# Side-chain swaps in a minibinder against a bacterial PilT domain protein

The binder covered a largely helical surface of a bacterial PilT domain protein, where hydrophobic side chains lay among acidic ones, and extended to nearby loops and the C-terminal tail. All structures and effects on binding described here were computed, and none was tested by experiment.

Target sequence: MSEERLRFVVDASVGIKLFVDEPLSDRAHALFARLTEDPPAEFYVPDLFYIECANILLKYMRRFGRSLKDSQADLVDLNTLALKPVSTADLMQAALLLASEKNLTAYDACYAVLAQQLNIPLITADEPMAKAVDWAVWLGDFDWFLL

Starting sequence of the 94-residue binder: MKTDIYRAILRLRLALLQANQARPEPLSSDELAAAQIAAIRAYLRAEGYDVELVDEEEAEEAEEEDEDVVVVERRIGGRRFFFRLRRRGGRRRR

Backbone model:
Amino acid sequence: MSEERLRFVVDASVGIKLFVDEPLSDRAHALFARLTEDPPAEFYVPDLFYIECANILLKYMRRFGRSLKDSQADLVDLNTLALKPVSTADLMQAALLLASEKNLTAYDACYAVLAQQLNIPLITADEPMAKAVDWAVWLGDFDWFLL
Amino acid sequence: MKTDIYRAILRLRLALLQANQARPEPLSSDELAAAQIAAIRAYLRAEGYDVELVDEEEAEEAEEEDEDVVVVERRIGGRRFFFRLRRRGGRRRR
């Protein structure tokens, strides 16, 4: 039995897969199921994560007709996950620098610098992000059940 | 369909974990895992499924051989569990 607690940064590309059927949704659910283990995994996010998830749900409403009621229920469930938010005010200087070096947006860089500062992986479903950032791991690359 | 099942399982397991953490005498990890498995089976039966735990080989064969079977996989208490589901009476939700 491992005594080591799993700690990751997750981004909105991963988080949204809990609520919508997309490629890798099975992997996202497997990853988030680690929050229900003992000891539970710890997932960290920049606090902009929540607005990013809301914006993605808005796109699903506009493009695919997802209801407002269902989208609001999704956000309620998101808030029950006990994620560990970090203020973007604490990340913005490092995010600006990394974004300039890696040709990322500052929004994307916030996730990467948080993971870097905590010395833990960033889990992303965005392959370009996983390729651009050495400590980023593509959601599709691992069988999370083996950890 | 699987997303809805996984989402409900996540919510149920998280609620059990959080309730356990609030106990004066928390369940052991093995006891918590057993409680989570029991709750998952009860939930799925209430949703109209016959539920059987199978190993990985049986799970792969079942899905390939029978379109009416759904397999749900989850790691619980550090072990992998495969829940083979078959709708009772062949009914489907819309």
């Amino acid at each position: 039995m491992s005594e080591e607690r799993l700690r990751f940064v997750v981004d909105a590309s991963v988080g949204i897969k809990l609520f919508v059927d997309e490629p890798l949704s099975d992997r996202a659910h497997a990853l988030f199921a680690r929050l229900t283990e003992d000891p539970p995994a710890e997932f960290y996010v920049p606090d902009l994560f929540y607005i990013e998830c809301a914006n993605i749900l808005l796109k699903y409403m506009r493009r695919f007709g997802r209801s407002l009621k269902d989208s609001q229920a999704d956000l309620v469930d998101l808030n029950t996950l006990a994620l560990k938010p970090v203020s973007t005010a604490d990340l913005m200087q490092a995010a600006l620098l990394l974004a300039s070096e890696k040709n990322l947006t500052a929004y994307d860089a916030c996730y990467a610098v948080l993971a870097q500062q905590l010395n833990i992986p960033l889990i992303t479903a965005d392959e370009p992000m996983a390729k651009a950032v050495d400590w980023a791991v593509w959601l599709g690359d691992f069988d999370w059940f083996l950890l | 369909m699987k997303t809805d099942i996984y989402r409900a399982i996540l919510r149920l397991r998280l609620a059990l974990l959080q309730a356990n953490q609030a106990r004066p005498e928390p369940l052991s990890s093995d006891e918590l895992a057993a409680a989570q498995i029991a709750a998952i089976r009860a939930y799925l039966r209430a949703e109209g499924y016959d539920v059987e735990l199978v190993d990985e080989e049986e799970a792969e064969e079942a899905e390939e051989e029978d379109e009416d079977v759904v397999v749900v996989e989850r790691r619980i208490g550090g072990r992998r569990f495969f829940f083979r589901l078959r709708r009772r009476g062949g009914r489907r939700r819309r």

Residues belong to the binder unless labeled as the target's. Initially, helix 1 laid Leu10, Leu14 and Leu17 against the target, while Arg7, Arg11 and Arg13 formed salt bridges. Each design was compared with its parent sequence, the best obtained up to that point.

## R7L + E73R

The predicted effect of R7L + E73R on binding was favorable. Leu7 kept the packing against target Phe19 and lost salt bridges to target Asp74 and Asp77, but also removed a like charge near target Arg66. On strand 2, Arg73 rested on target Phe145 as glutamate had, and Phe82 joined it there. Closer engagement of the tail may have outweighed the lost bridges. Both swaps were kept.

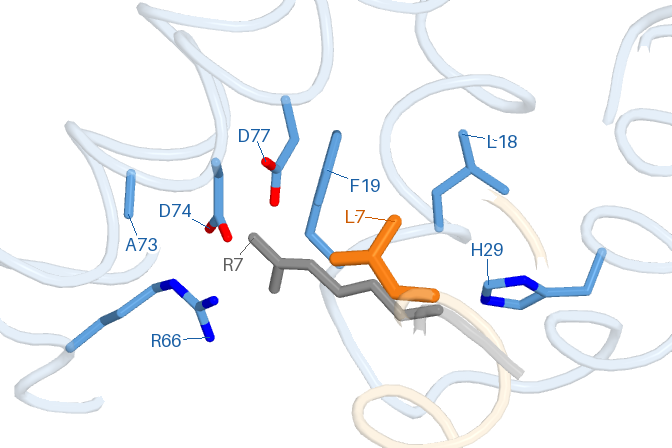
R7L beside target Phe19, Arg66, Asp74 and Asp77, with the old side chain gray, the new one orange and target residues blue. The close-ups each come from a single predicted structure, whose polar contacts are dashed; only those that persist from model to model count as bonds in the text.

## L17A + R73E

In the L17A + R73E design, predicted binding was far weaker than in the parent sequence. Leu17 had lain against target Thr36 and Pro40, and Arg73 against target Phe145. The variant could not be placed reliably, although alanine was plausibly too short to replace leucine. Neither swap was kept.

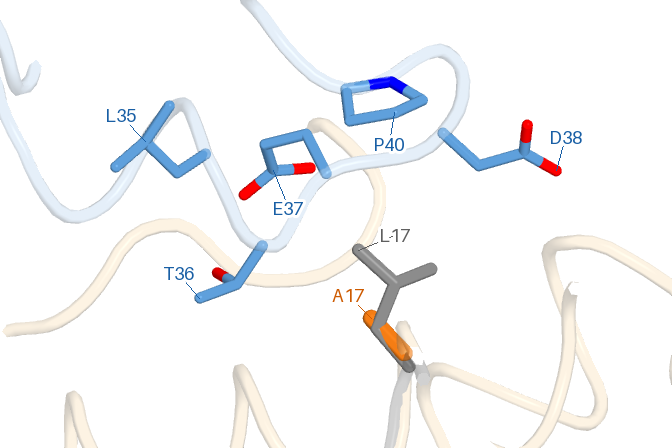
L17A near target Thr36, Asp38 and Pro40.

## R74Q + R75P

Swapping in R74Q + R75P on strand 2 gave a stronger predicted binder. Position 74 stayed peripheral. Arg75 had hydrogen-bonded to the backbone of the target's tail but sat near target Arg34, whereas Pro75 packed against target Ala33 and Phe145. Relief of charge repulsion may have compensated for the lost hydrogen bonds. Both swaps were carried forward.

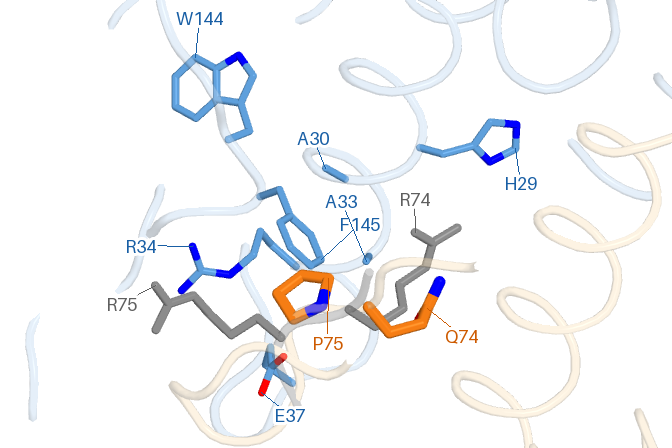
R74Q + R75P near target Ala33, Arg34 and Phe145.

## G77K + R80D

The computed effect of G77K + R80D was detrimental. In a loop, Lys77 preserved glycine's backbone hydrogen bond to target Glu37. On strand 3, Asp80 still met target Phe145 but lost arginine's contact with target Leu146. Farther away, Leu10 lost packing and Arg13 its salt bridge, suggesting a less well seated helix. The design was set aside.

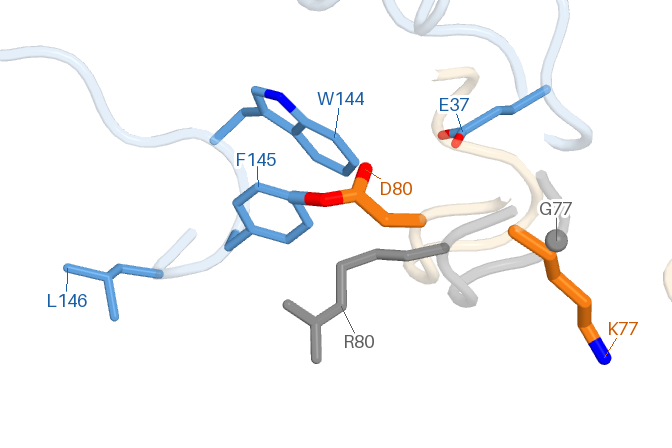
G77K + R80D near target Glu37, Phe145 and Leu146.

## R11Y + I76Y

With R11Y + I76Y, modeled binding was much weaker than in the parent sequence, and no dependable complex emerged. Arg11 had paired with target Asp77, while Ile76 had only grazed target Glu37. Tyrosine cannot form that salt bridge, which may account for part of the decline. Both swaps were dropped.

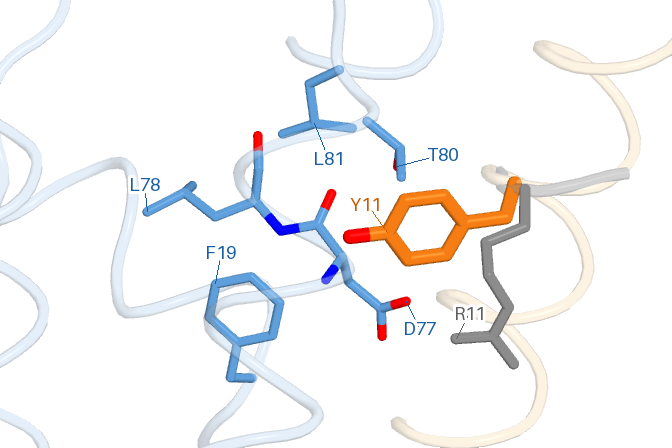
R11Y overlaid on the parent's pose, near target Asp77, Thr80 and Leu81.

## L10F + L14V

Introducing L10F + L14V left a far weaker predicted binder, whose placement was uncertain. Leu10 had contacted target Leu18, Phe32 and Leu81, and Leu14 target Thr36 and Leu81. Enlarging one side chain while shortening its helical neighbor may have spoiled the fit, and valine also suits helices less well. The parent sequence stood.

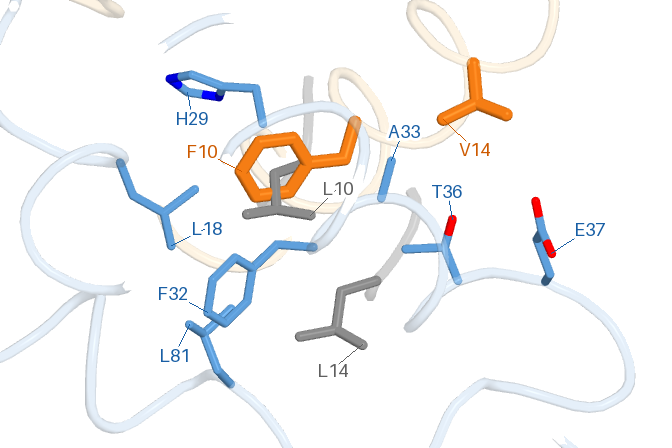
L10F + L14V among target Leu18, Phe32, Thr36 and Leu81.

## L7R + L10F

The modeled effect of L7R + L10F was favorable. Arg7 recovered its salt bridges to target Asp74 and Asp77. Phe10 gave up target Leu18, retained target Phe32 and Leu81, and added target Leu35 and Thr36. The ring therefore appeared to suit this largely hydrophobic patch, and the preceding decline may have reflected Val14 or the absence of Arg7. Both swaps were adopted.

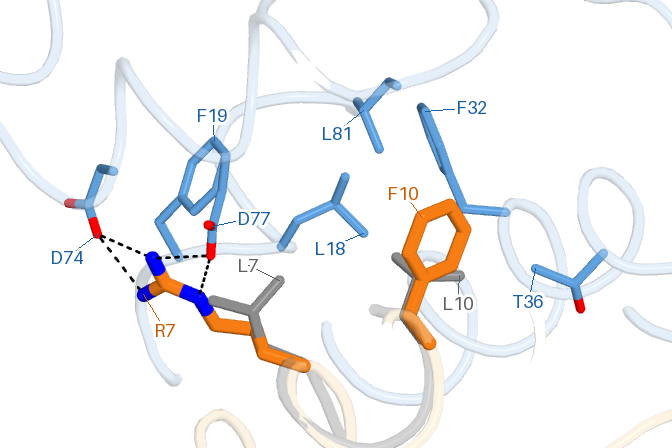
L7R + L10F with target Phe32, Thr36, Asp74, Asp77 and Leu81.

## F10L + R80N

In the F10L + R80N design, computed binding fell far below that of the parent sequence. Leu10 no longer reached target Leu35 or Thr36. Asn80 hydrogen-bonded to the backbone of target Phe145 but lacked the salt bridge to target Asp143 that Arg80 made in this comparison. Either loss could have mattered, and neither swap was retained.

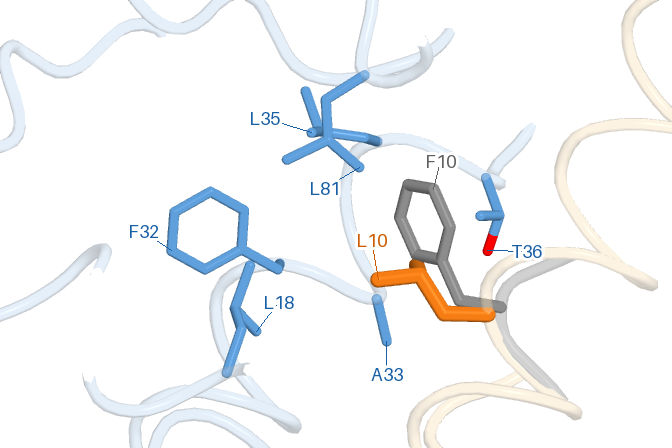
F10L beside target Phe32, Leu35, Thr36 and Leu81.

## Y6L + R7K

Swapping in Y6L + R7K gave a weaker predicted binder. On helix 1, Leu6 held target His29 but lost target Asp26. Lys7 preserved the salt bridges without arginine's packing against target Phe19, and Thr3 lost its backbone hydrogen bond to target Asp21. Conserving charge was apparently insufficient, and the design was discarded.

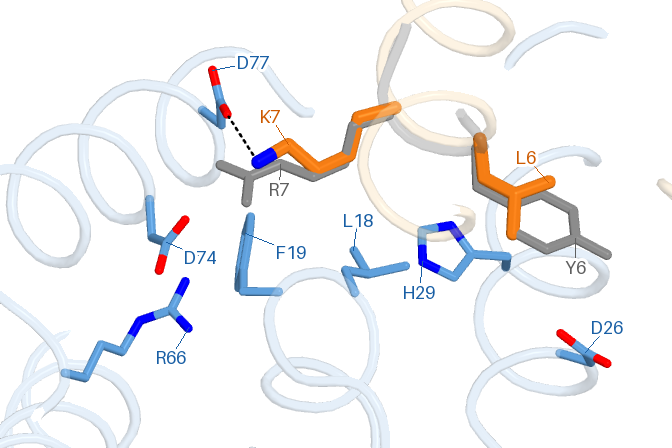
Y6L + R7K near target Phe19, Asp26, His29, Asp74 and Asp77.

## R11E + G78R

The predicted effect of R11E + G78R was strongly detrimental. Glu11 replaced a salt bridge to target Asp77 with a like-charge approach. That repulsion probably outweighed the new contact between loop residue Arg78 and target Leu147, although the swaps were not separated. Neither was kept.

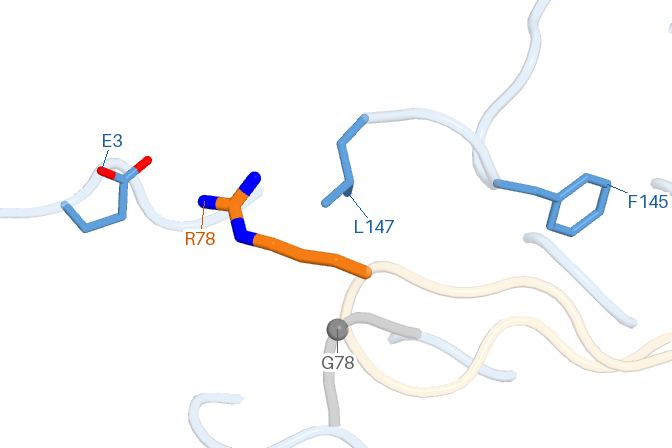
G78R near target Phe145 and Leu147.

## K2R + P75N

In the K2R + P75N design, predicted binding was stronger than in the parent sequence. Arg2, replacing a peripheral lysine, found no consistent partner. Asn75 exchanged proline's contacts, by then target Ala30, Ala33, Arg34 and Trp144, for packing against target Phe145 and a hydrogen bond to its backbone. Met1 also settled onto target Ser25, Asp26 and His29. Either region could have supplied the gain, and both swaps were carried forward.

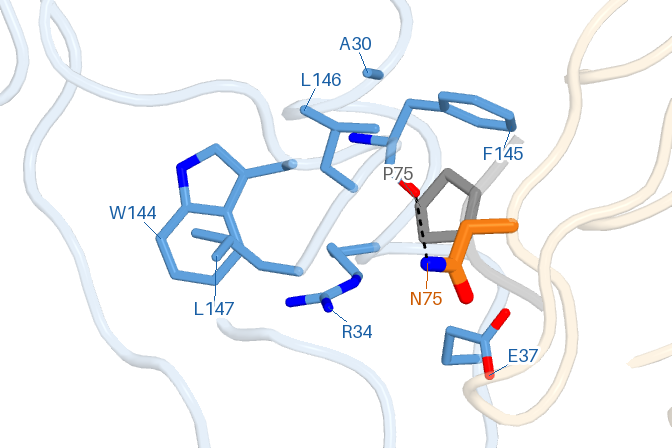
P75N near target Arg34, Trp144 and Phe145.

## F10E + G77Y

Introducing F10E + G77Y left a much weaker predicted binder with no trustworthy orientation. Glutamate presumably fared poorly where Phe10 had met target Phe32, Leu35 and Leu81. Tyrosine may also have strained the loop where Gly77 had bonded to target Glu37. The design was rejected.

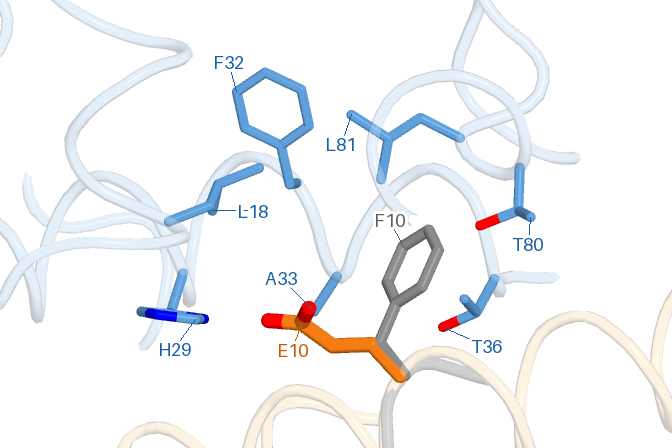
F10E overlaid on the parent's pose, among target Leu18, Phe32 and Leu81.

## M1V + L17D

The computed effect of M1V + L17D was strongly detrimental, and the complex was poorly defined. Met1 had covered target Ser25, Asp26 and His29, and Leu17 target Thr36, Asp38 and Pro40. Aspartate would be expected to sacrifice hydrophobic packing and repel target Asp38. Both swaps were dropped.

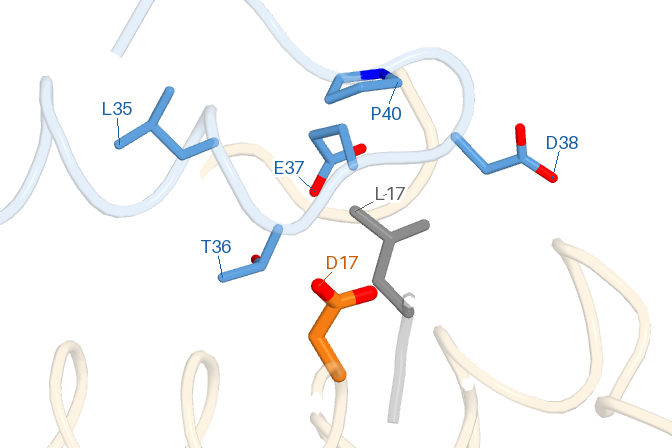
L17D beside target Thr36, Asp38 and Pro40.

## I76M + F82Y

With I76M + F82Y, modeled binding was far weaker than in the parent sequence. Met76 made no lasting contact, and Tyr82 on strand 3 met target Phe145 as phenylalanine had. Arg73 gained a salt bridge to target Asp143, while Arg13 lost its own and the binder's N-terminus released target Asp21. These shifts did not clearly explain so large a decline. The parent sequence stood.

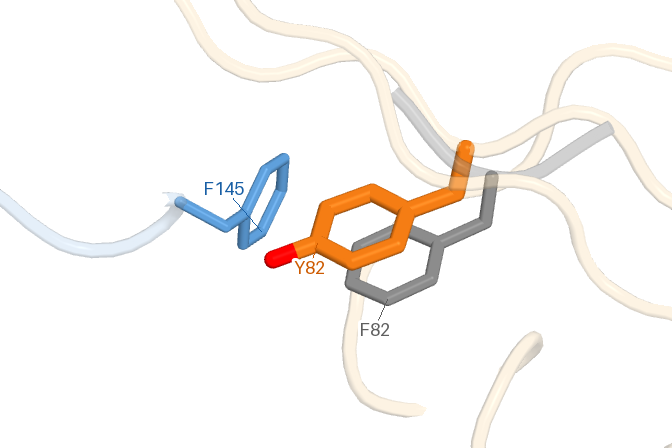
F82Y against target Phe145.

## R13K + F81L

Swapping in R13K + F81L gave a far weaker predicted binder that could not be positioned with confidence. Arg13 had combined packing and hydrogen bonding at target Thr36 with a salt bridge to target Glu37, whereas Phe81 had merely brushed target Phe145. Lysine may have been unable to serve both partners, though an effect of Leu81 on the fold remained possible. Neither swap was kept.

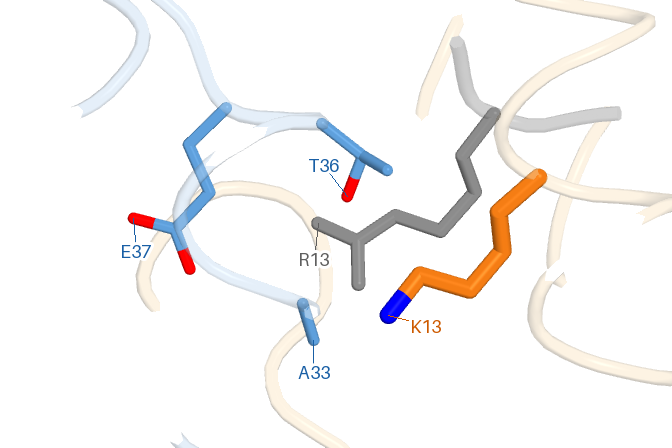
R13K near target Ala33, Thr36 and Glu37.

## R7I + L17F

The modeled effect of R7I + L17F was strongly detrimental, with no reliable arrangement of the chains. Isoleucine could not reproduce the salt bridges of Arg7, and phenylalanine may have crowded the site at target Thr36 and Pro40. The earlier tolerance of Leu7 pointed tentatively to Phe17. The design was set aside.

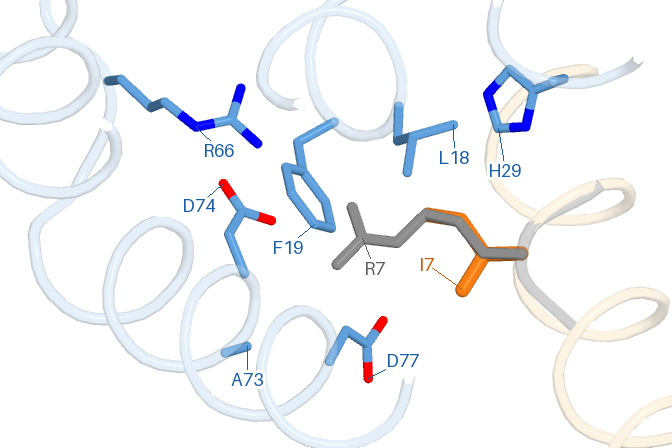
R7I overlaid on the parent's pose, near target Phe19, Asp74 and Asp77.

## L17M + F81Y

In the L17M + F81Y design, predicted binding was much weaker than in the parent sequence. Met17 retained target Thr36 and Pro40, but both it and Ser29 lost packing against target Asp38. Tyr81 stayed marginal to the interface. Leucine's branched shape may have fitted better, although these modest changes hardly explained the size of the effect. Both swaps were discarded.

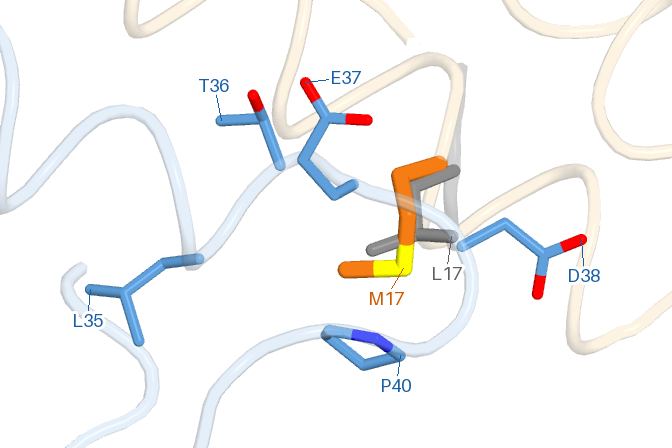
L17M beside target Thr36, Asp38 and Pro40.

## Final design and preferences of the target

The best design came from the K2R + P75N step and was predicted to bind far better than the start, with a confidently modeled interface. Its net changes were K2R + L10F + E73R + R74Q + R75N.

Final sequence: MRTDIYRAIFRLRLALLQANQARPEPLSSDELAAAQIAAIRAYLRAEGYDVELVDEEEAEEAEEEDEDVVVVRQNIGGRRFFFRLRRRGGRRRR

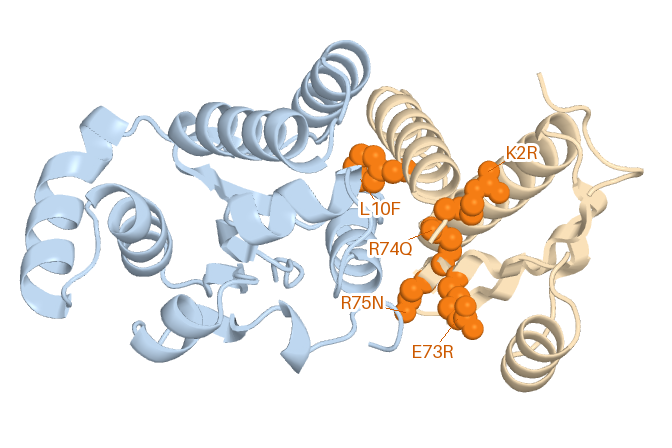
The final complex, with the target pale blue, the binder pale orange and side chains differing from the start as orange spheres.

Because swaps came in pairs, preferences at single positions remained inferences. The predictions favored a hydrophobic stripe on helix 1, with Phe10 on the patch around target Phe32 and Leu81, and leucines at positions 14 and 17 near target Thr36. Beside it they favored Tyr6 on target His29, and arginines at positions 7, 11 and 13 facing target Asp74, Asp77 and Glu37. At the target's tail, the preferred arrangement gathered Arg73, a neutral, hydrogen-bonding Asn75, Arg80 and Phe82 around target Phe145.

The predictions disfavored designs with acidic side chains at positions 10, 11, 17, 73 or 80, and suggested avoiding positive charge beside target Arg34. Designs with lysine in place of Arg7 or Arg13 lost predicted affinity, as did every design that replaced Leu17, whether with a smaller, larger, charged or similar side chain.